Nanobody design against a bacterial response regulator

The target is a bacterial response regulator, possibly a single domain of it.

Target sequence: MTEKVKILLVEDEAITAMMLESELQDMGYQVYNPIATGEAAVKAGKKYRFDVVLMDIRLAGKMNGIEAAKKILSYYQVPIIFMTGYSEHHIKVQAQALGAAAYLVKPIDSTEIKLIIDGLFGEK

Starting nanobody, numbered sequentially along the chain: QVQLQESGGGLVQAGGSLRLSCVASGRTEGIEHYVWFRQAPGKERKFVAAIDSRKILYAESVKGRFTISRDNAKNTVHLQMNSLKPEDTAVYYCHSFDEDTGEQYWGKGTQVTVSS

Co-folded model of the target and the binder:
């Protein structure tokens, strides 16, 4: 069975989202249409099941990525990889408290994302 | 409502250079970013480079060889392609979308062919 890992990509910067979507698809992942707001991410997470969530902490709209992650996790358990423009101790602690699979500082290297996902699903 | 037109493609030998241009026309006030994609025969479109008011991004395969720049006064974006390789052979597309409405804008593409 060769079902692709399904990724929810939540990123409000258009060119970053397009770059990540393209590179992750090229690596063989299924990427749901990129989402720019926490509210839309929660809606997608309620409606569908994803294998991993890539979540920018700062998002368009009123809901940030930490808040969106909490709501998604209330529906089912899913690995969350947070992405941020810079590391803030307070935010890193919140991500850790949610059990984040990783906490990445931009600029994001899609190869690094692949290594994390491979580790989650038994790829060496 | 927005039209994107690429130019500058052609045939070049490996190691050579080309400069692509993309001119935006129409209601360009809402254009906040430009993206170059490329599509080799039988393959899917792949991200090449992008620019907005804050940053420039490159695909790993083109870093150090390609440079994106823009001239906002002329609604034009350029892709300077140096040290070209046969693997760079593709149709290059200029792309943007309106971040408020989601409306997608694609150029018709310009062919780049790099011979060995």
């Amino acid at each position: 069975m060769t079902e692709k890992v399904k990724i929810l990509l939540v990123e409000d910067e258009a060119i970053t989202a397009m770059m990540l979507e393209s590179e992750l698809q090229d690596m063989g992942y299924q990427v749901y249409n990129p989402i720019a707001t926490g509210e839309a991410a929660v809606k997608a997470g309620k409606k569908y099941r994803f294998d991993v969530v890539l979540m920018d902490i700062r998002l368009a709209g009123k809901m940030n990525g930490i808040e969106a992650a909490k709501k998604i996790l209330s529906y089912y358990q899913v690995p969350i990889i947070f992405m941020t423009g810079y590391s803030e101790h307070h935010i890193k602690v919140q991500a850790q408290a949610l059990g984040a699979a990783a906490y990445l500082v931009k600029p994001i290297d899609s190869t690094e994302i692949k290594l994390i996902i491979d580790g989650l699903f038994g790829e060496k | 409502q927005v039209q994107l037109q690429e130019s500058g493609g052609g045939l070049v030998q490996a190691g050579g250079s080309l400069r692509l241009s993309c001119v935006a026309s129409g209601r360009t006030e809402g254009i906040e970013h430009y993206v170059w994609f490329r599509q080799a025969p039988g393959k899917e479109r792949k991200f090449v480079a992008a620019i907005d008011s804050r940053k420039i991004l490159y695909a790993e395969s083109v870093k150090g060889r390609f440079t994106i720049s823009r001239d906002n006064a002329k609604n034009t974006v350029h892709l300077q392609m140096n040290s070209l390789k046969p693997e760079d052979t593709a149709v290059y597309y200029c792309h943007s979308f309106d971040e408020d409405t989601g409306e997608q804008y694609w150029g018709k593409g310009t062919q780049v062919t790099v011979s060995s």

All structures and binding effects here are computed predictions, not experimental findings.

The first variant is H33Y, in CDR1, and its predicted effect on binding, judged against the starting design, is an improvement. Histidine touches only the target's I15, whereas the larger tyrosine ring covers A14, I15 and M18, a nonpolar helical patch that plausibly suits an aromatic side chain. Elsewhere, the binder's F37 and F47 pick up target M18 and its E60 gains a backbone hydrogen bond with target E23, while its F97 leaves A14 and M18. This variant becomes the current lead.

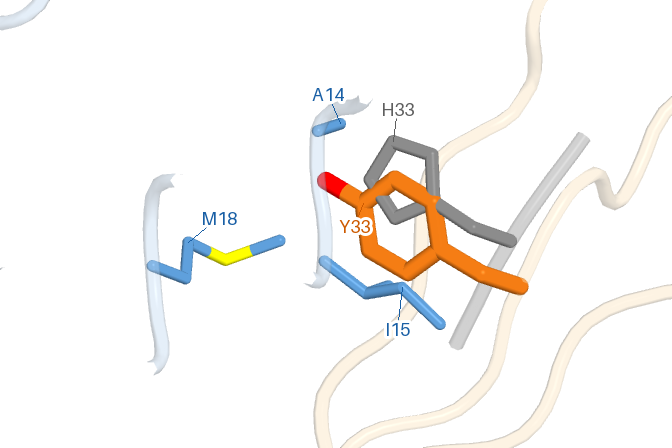
H33Y beside target A14, I15 and M18, with the old side chain gray, the new one orange and target residues blue. Here and below, any dashes link polar atoms that lie close in one sampled model; the text follows the consensus of the predictions, so the two can differ.

Expected effect on affinity of A50S, in CDR2: strongly detrimental. The alanine rests against the target's I15, and with serine no reliable complex is predicted. A hydroxyl may be costly to bury against a hydrocarbon side chain that offers no hydrogen bond.

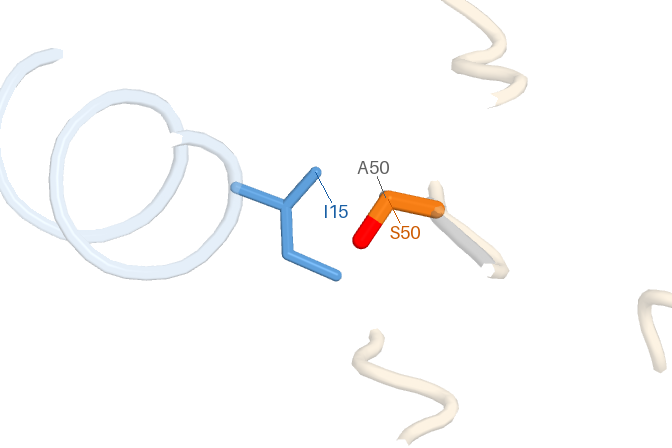
A50S laid onto the earlier design's pose, with target I15.

Following D52E, in CDR2, the nanobody is predicted to bind much more weakly. The aspartate also lies against target I15. Glutamate keeps the charge and adds only a methylene, yet the model cannot settle on a binding mode. Space may be tight here, although the old contact does not establish the cause.

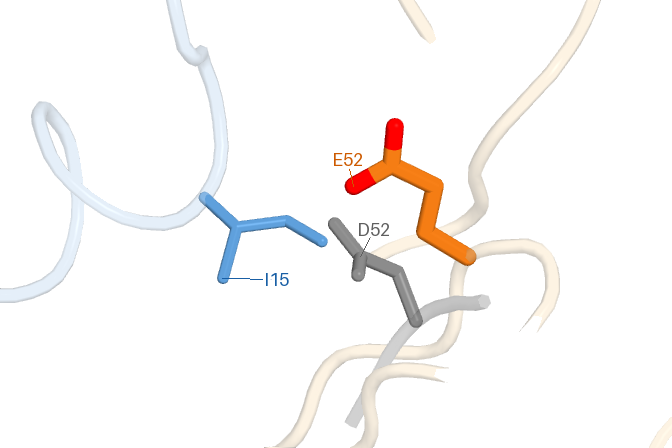
D52E next to target I15.

If Y33M+K55Y is made, predicted binding is far poorer. The pair removes both the ring covering target A14, I15 and M18 and a CDR2 lysine that touches I15 and forms a salt bridge with target E13. No dependable pose results, and the loss cannot be assigned to either mutation alone.

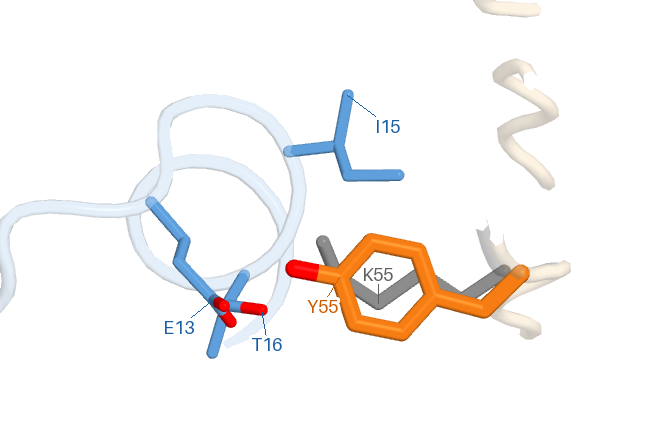
K55Y laid onto the earlier design's pose, with target E13, I15 and T16.

The modelled effect of Y33I on binding, judged against the current lead, is a large reduction. The tyrosine's contacts with target A14, I15 and M18 give way to an uncertain pose. Isoleucine is hydrophobic but short and branched, which suggests that this patch needs the reach and flat face of a ring.

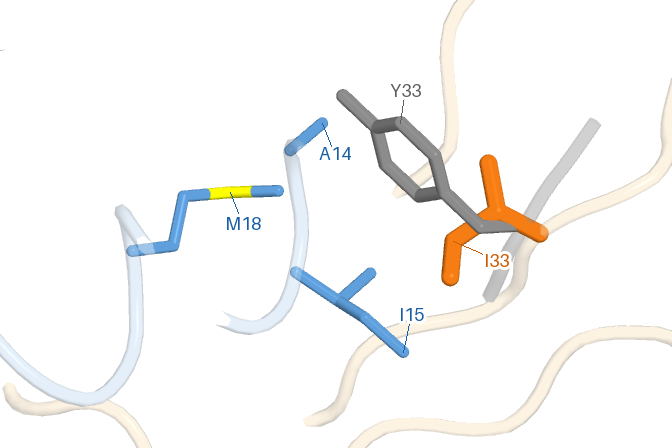
Y33I laid onto the earlier design's pose, with target A14, I15 and M18.

Predicted effect on affinity of A59K, in CDR2: beneficial. Alanine only grazes the target's E23. Lysine reaches further, hydrogen bonding to the side chain and backbone of target S22 and forming a salt bridge with target D26. A long, positive side chain suits this acidic stretch of helix, and the gain apparently outweighs losing the binder's V35 contact with M18 and its F47 backbone hydrogen bond to S22. The current lead is now H33Y+A59K.

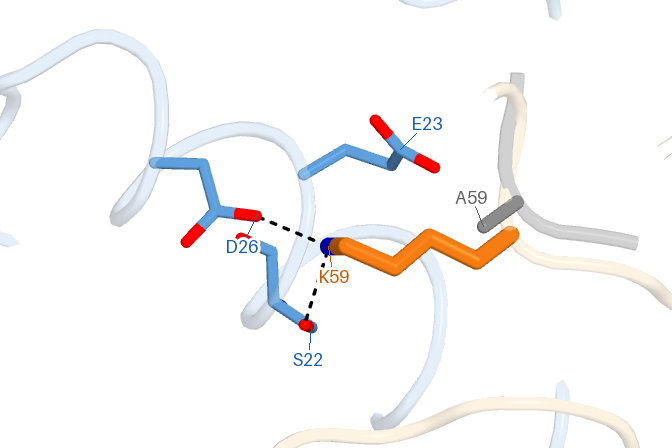
A59K with target S22, E23 and D26.

After K59N, the nanobody is expected to bind far more weakly. Asparagine is shorter and neutral, so it cannot replace the salt bridge to target D26 and may not reach S22. The model finds no convincing complex. Since alanine supports a pose here, the missing lysine contacts do not fully explain the drop.

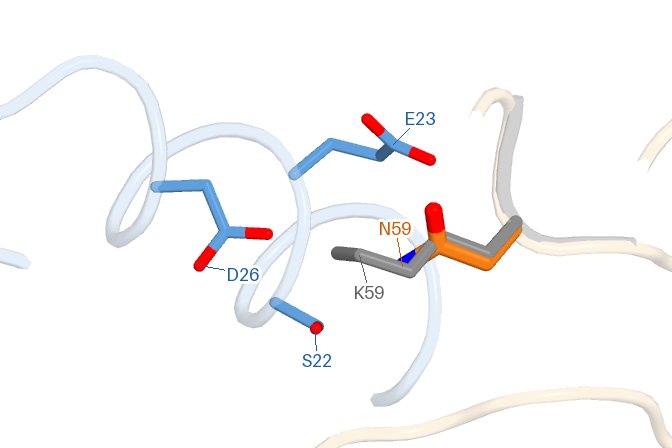
K59N laid onto the earlier design's pose, with target S22, E23 and D26.

With Y33G, modelled binding is poorer. Glycine makes no lasting contact, so position 33 no longer covers target A14, I15 and M18. The binder's K59 also loses its hydrogen bonds to target S22, and its E60 the one to E23. New contacts from binder K46 to D26, F47 to S22 and K55 to T16 evidently do not compensate.

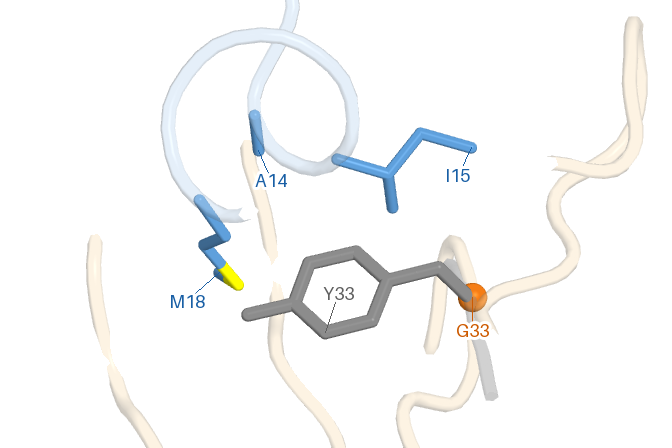
Y33G with target A14, I15 and M18.

The predicted effect of D52A+Y58Q, both in CDR2, is a reduction in binding. Alanine keeps little of the aspartate's contact with target I15, while position 58 only skims target M19 and E23 with either side chain. The binder also loses the Y33 contact with M18, the K55 contact with I15 and the R54 salt bridge to E13, though K55 gains a hydrogen bond to T16 and K59 settles against S22 and E23. Thinner packing around I15 may be responsible, but the two mutations are not separated.

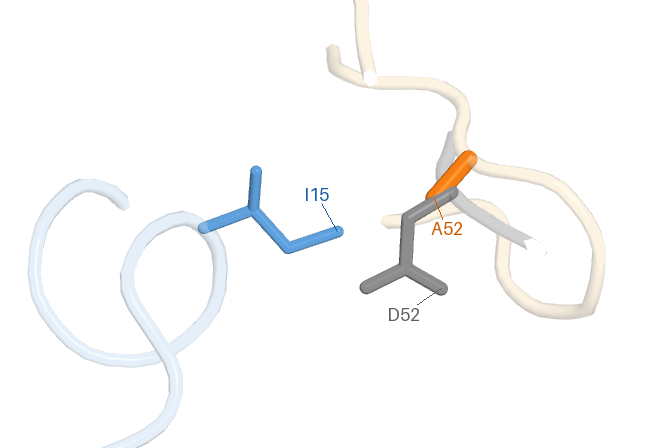
D52A beside target I15.

Computed effect on affinity of L57I, in CDR2: detrimental. Leucine lies against target I15 and T16, and isoleucine keeps both and adds M19. The binder's K59 gains contact with target E23, while its F37 loses M18. These shifts give no clear reason for the decline, and they show that touching more of the target need not help.

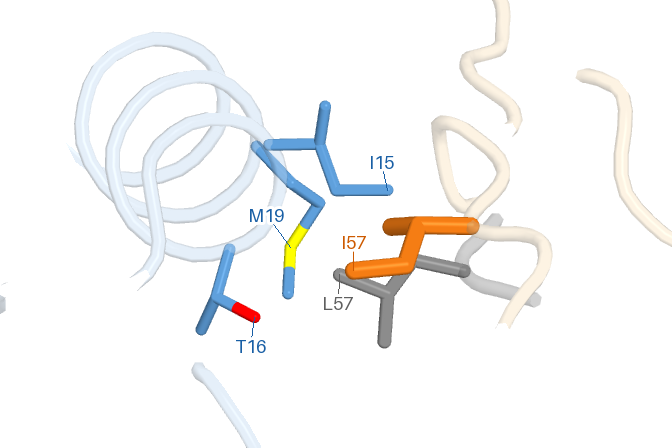
L57I with target I15, T16 and M19.

Following V35W+H95I, the nanobody is predicted to bind much more weakly. V35 in CDR1 lightly brushes target I15 and M18, and H95 in CDR3 brushes M18. The variant has no trustworthy pose. Tryptophan may be too bulky for the space, though the histidine replacement could also be responsible.

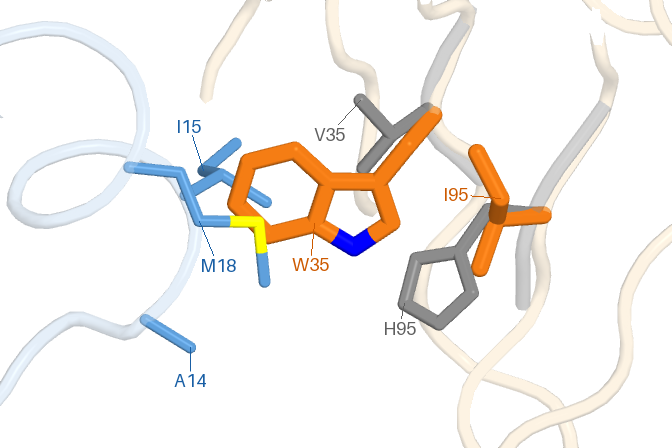
V35W+H95I laid onto the earlier design's pose, with target A14, I15 and M18.

If R54L+K59V is made, both in CDR2, binding is expected to be poorer. Leucine gives up the arginine's salt bridge to target E13 and finds no stable contact. Valine loses the lysine's bonds to target S22 and D26 and only grazes E23. Both mutations remove a positive charge facing an acidic residue, a likely cost, but their shares are unknown.

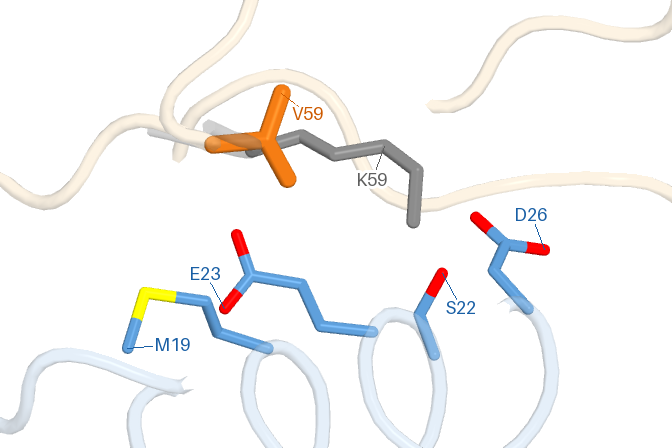
K59V with target M19, S22, E23 and D26.

The modelled effect of K55Q+L57V, judged against the current lead, is an improvement. Glutamine drops the salt bridge to target E13 but stays against I15 and hydrogen bonds to T16. The smaller valine keeps I15 and trades T16 for M19. The binder's K59 gains contact with target E23, and its F37 loses M18. The two side chains may fit well together, with an amide serving the threonine and a compact hydrophobe serving the nonpolar residues, but neither can be credited alone. Both join H33Y+A59K in the current lead.

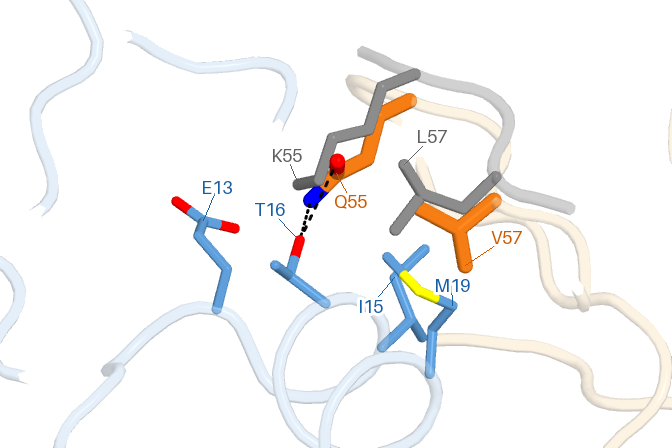
K55Q+L57V with target E13, I15, T16 and M19.

Expected effect on affinity of V57I: detrimental. Isoleucine retains the valine's contacts with target I15 and M19 and extends to T16. It has now fallen behind both leucine and valine despite the wider contact. Its particular shape may fit poorly, but the contacts do not show why.

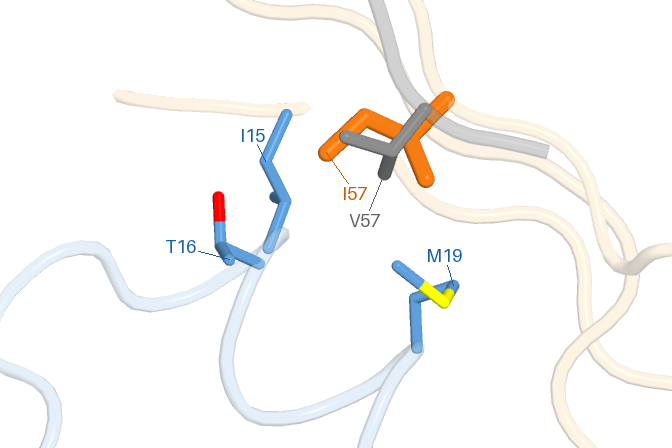
V57I with target I15, T16 and M19.

After K59L, the nanobody is predicted to bind more weakly. Leucine still leans on target E23, but it loses all contact with S22 and the salt bridge to D26. This points to the lysine's charged tip as the valuable part, since a nonpolar side chain can supply only packing.

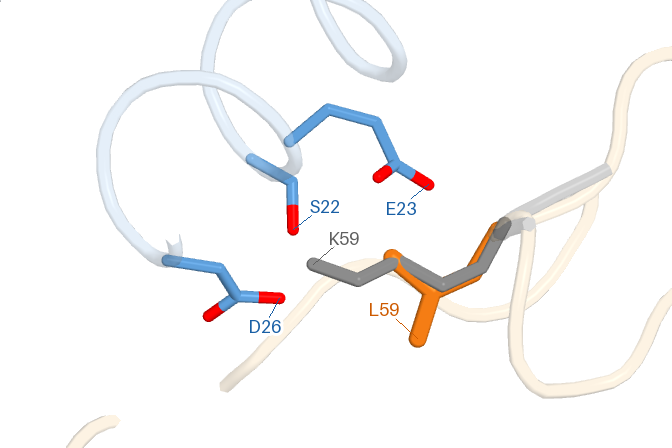
K59L with target S22, E23 and D26.

With Y33M+A50W, computed binding is far poorer. Both original residues touch target I15, and the tyrosine also spans A14 and M18. The model cannot place this variant with confidence. Tryptophan probably crowds a space that fits alanine, although the loss of the tyrosine ring may contribute.

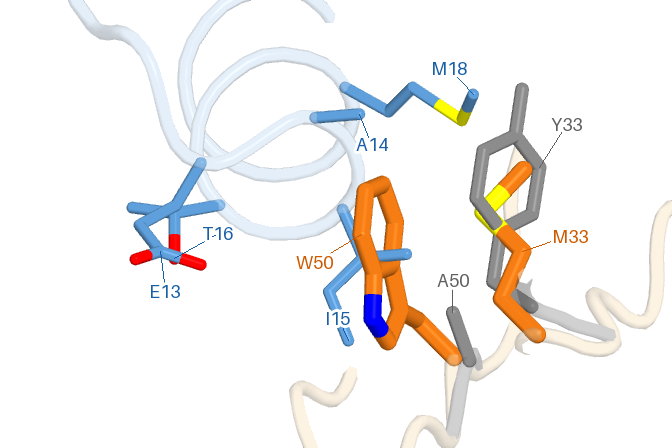
Y33M+A50W laid onto the earlier design's pose, with target E13, A14, I15, T16 and M18.

The predicted effect of Q55Y on binding is a reduction. Tyrosine lies against E13 in a target loop, giving up the glutamine's contact with I15 and its hydrogen bond to T16. A ring resting on an acidic residue appears to be a poor exchange for those interactions.

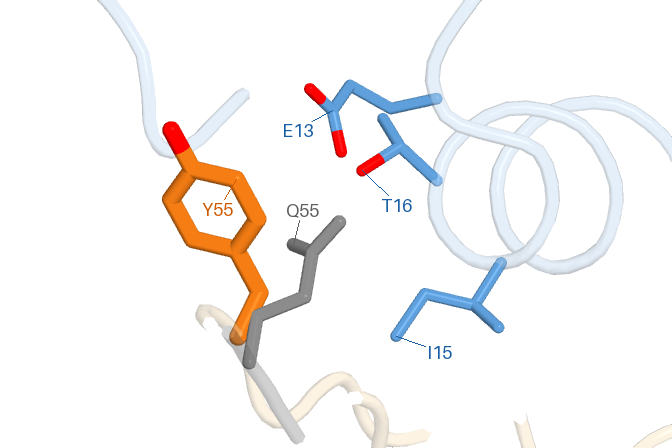
Q55Y with target E13, I15 and T16.

Modelled effect on affinity of Y33M+V57Q: detrimental. Methionine holds only target I15, letting go of A14 and M18. Glutamine keeps I15 and M19 and adds packing and a hydrogen bond with T16, while the binder's K59 gains a salt bridge to target E23. The reduced cover at position 33 fits the other replacements there, but a cost from glutamine cannot be excluded.

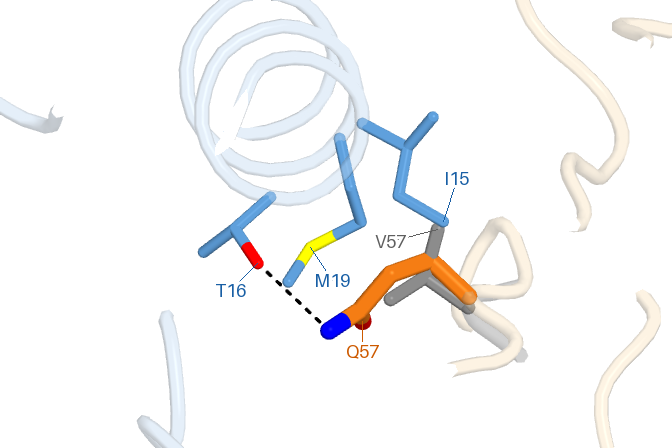
V57Q with target I15, T16 and M19.

The best design overall is H33Y+K55Q+L57V+A59K. It is predicted to bind far better than the starting nanobody, with a confidently modelled interface.

Final sequence: QVQLQESGGGLVQAGGSLRLSCVASGRTEGIEYYVWFRQAPGKERKFVAAIDSRQIVYKESVKGRFTISRDNAKNTVHLQMNSLKPEDTAVYYCHSFDEDTGEQYWGKGTQVTVSS

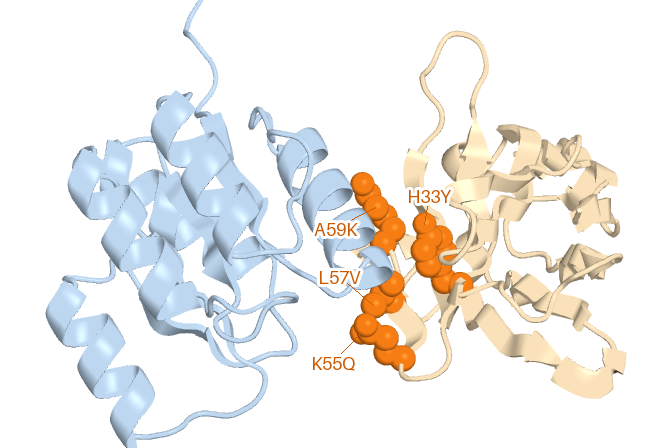
The whole final complex, with the target pale blue, the binder pale orange and side chains that differ from the start as orange spheres.

On this target, the predictions favor a binder that closely covers the nonpolar patch of A14, I15, M18 and M19. Binder position 33 does best with tyrosine spanning the first three, supported by V35 on M18 and F47 on both methionines. Around target I15, they favor keeping the binder's small A50 and its D52, even though that aspartate sits near the like-charged target E13. They also favor the pairing of binder Q55, which hydrogen bonds to target T16, with a compact V57 against I15 and M19.

At the polar patch of target S22, E23 and D26, the predictions favor a long, positive side chain at binder position 59. Lysine there bonds to S22 and shares D26 with the framework's K46, while the binder's E60 backbone bonds to E23. They disfavor nonaromatic residues at binder position 33, serine at 50, glutamate at 52, tyrosine at 55, isoleucine at 57 and neutral residues at 59. Tryptophan at 35 or 50 also looks risky, although each appears only alongside another mutation.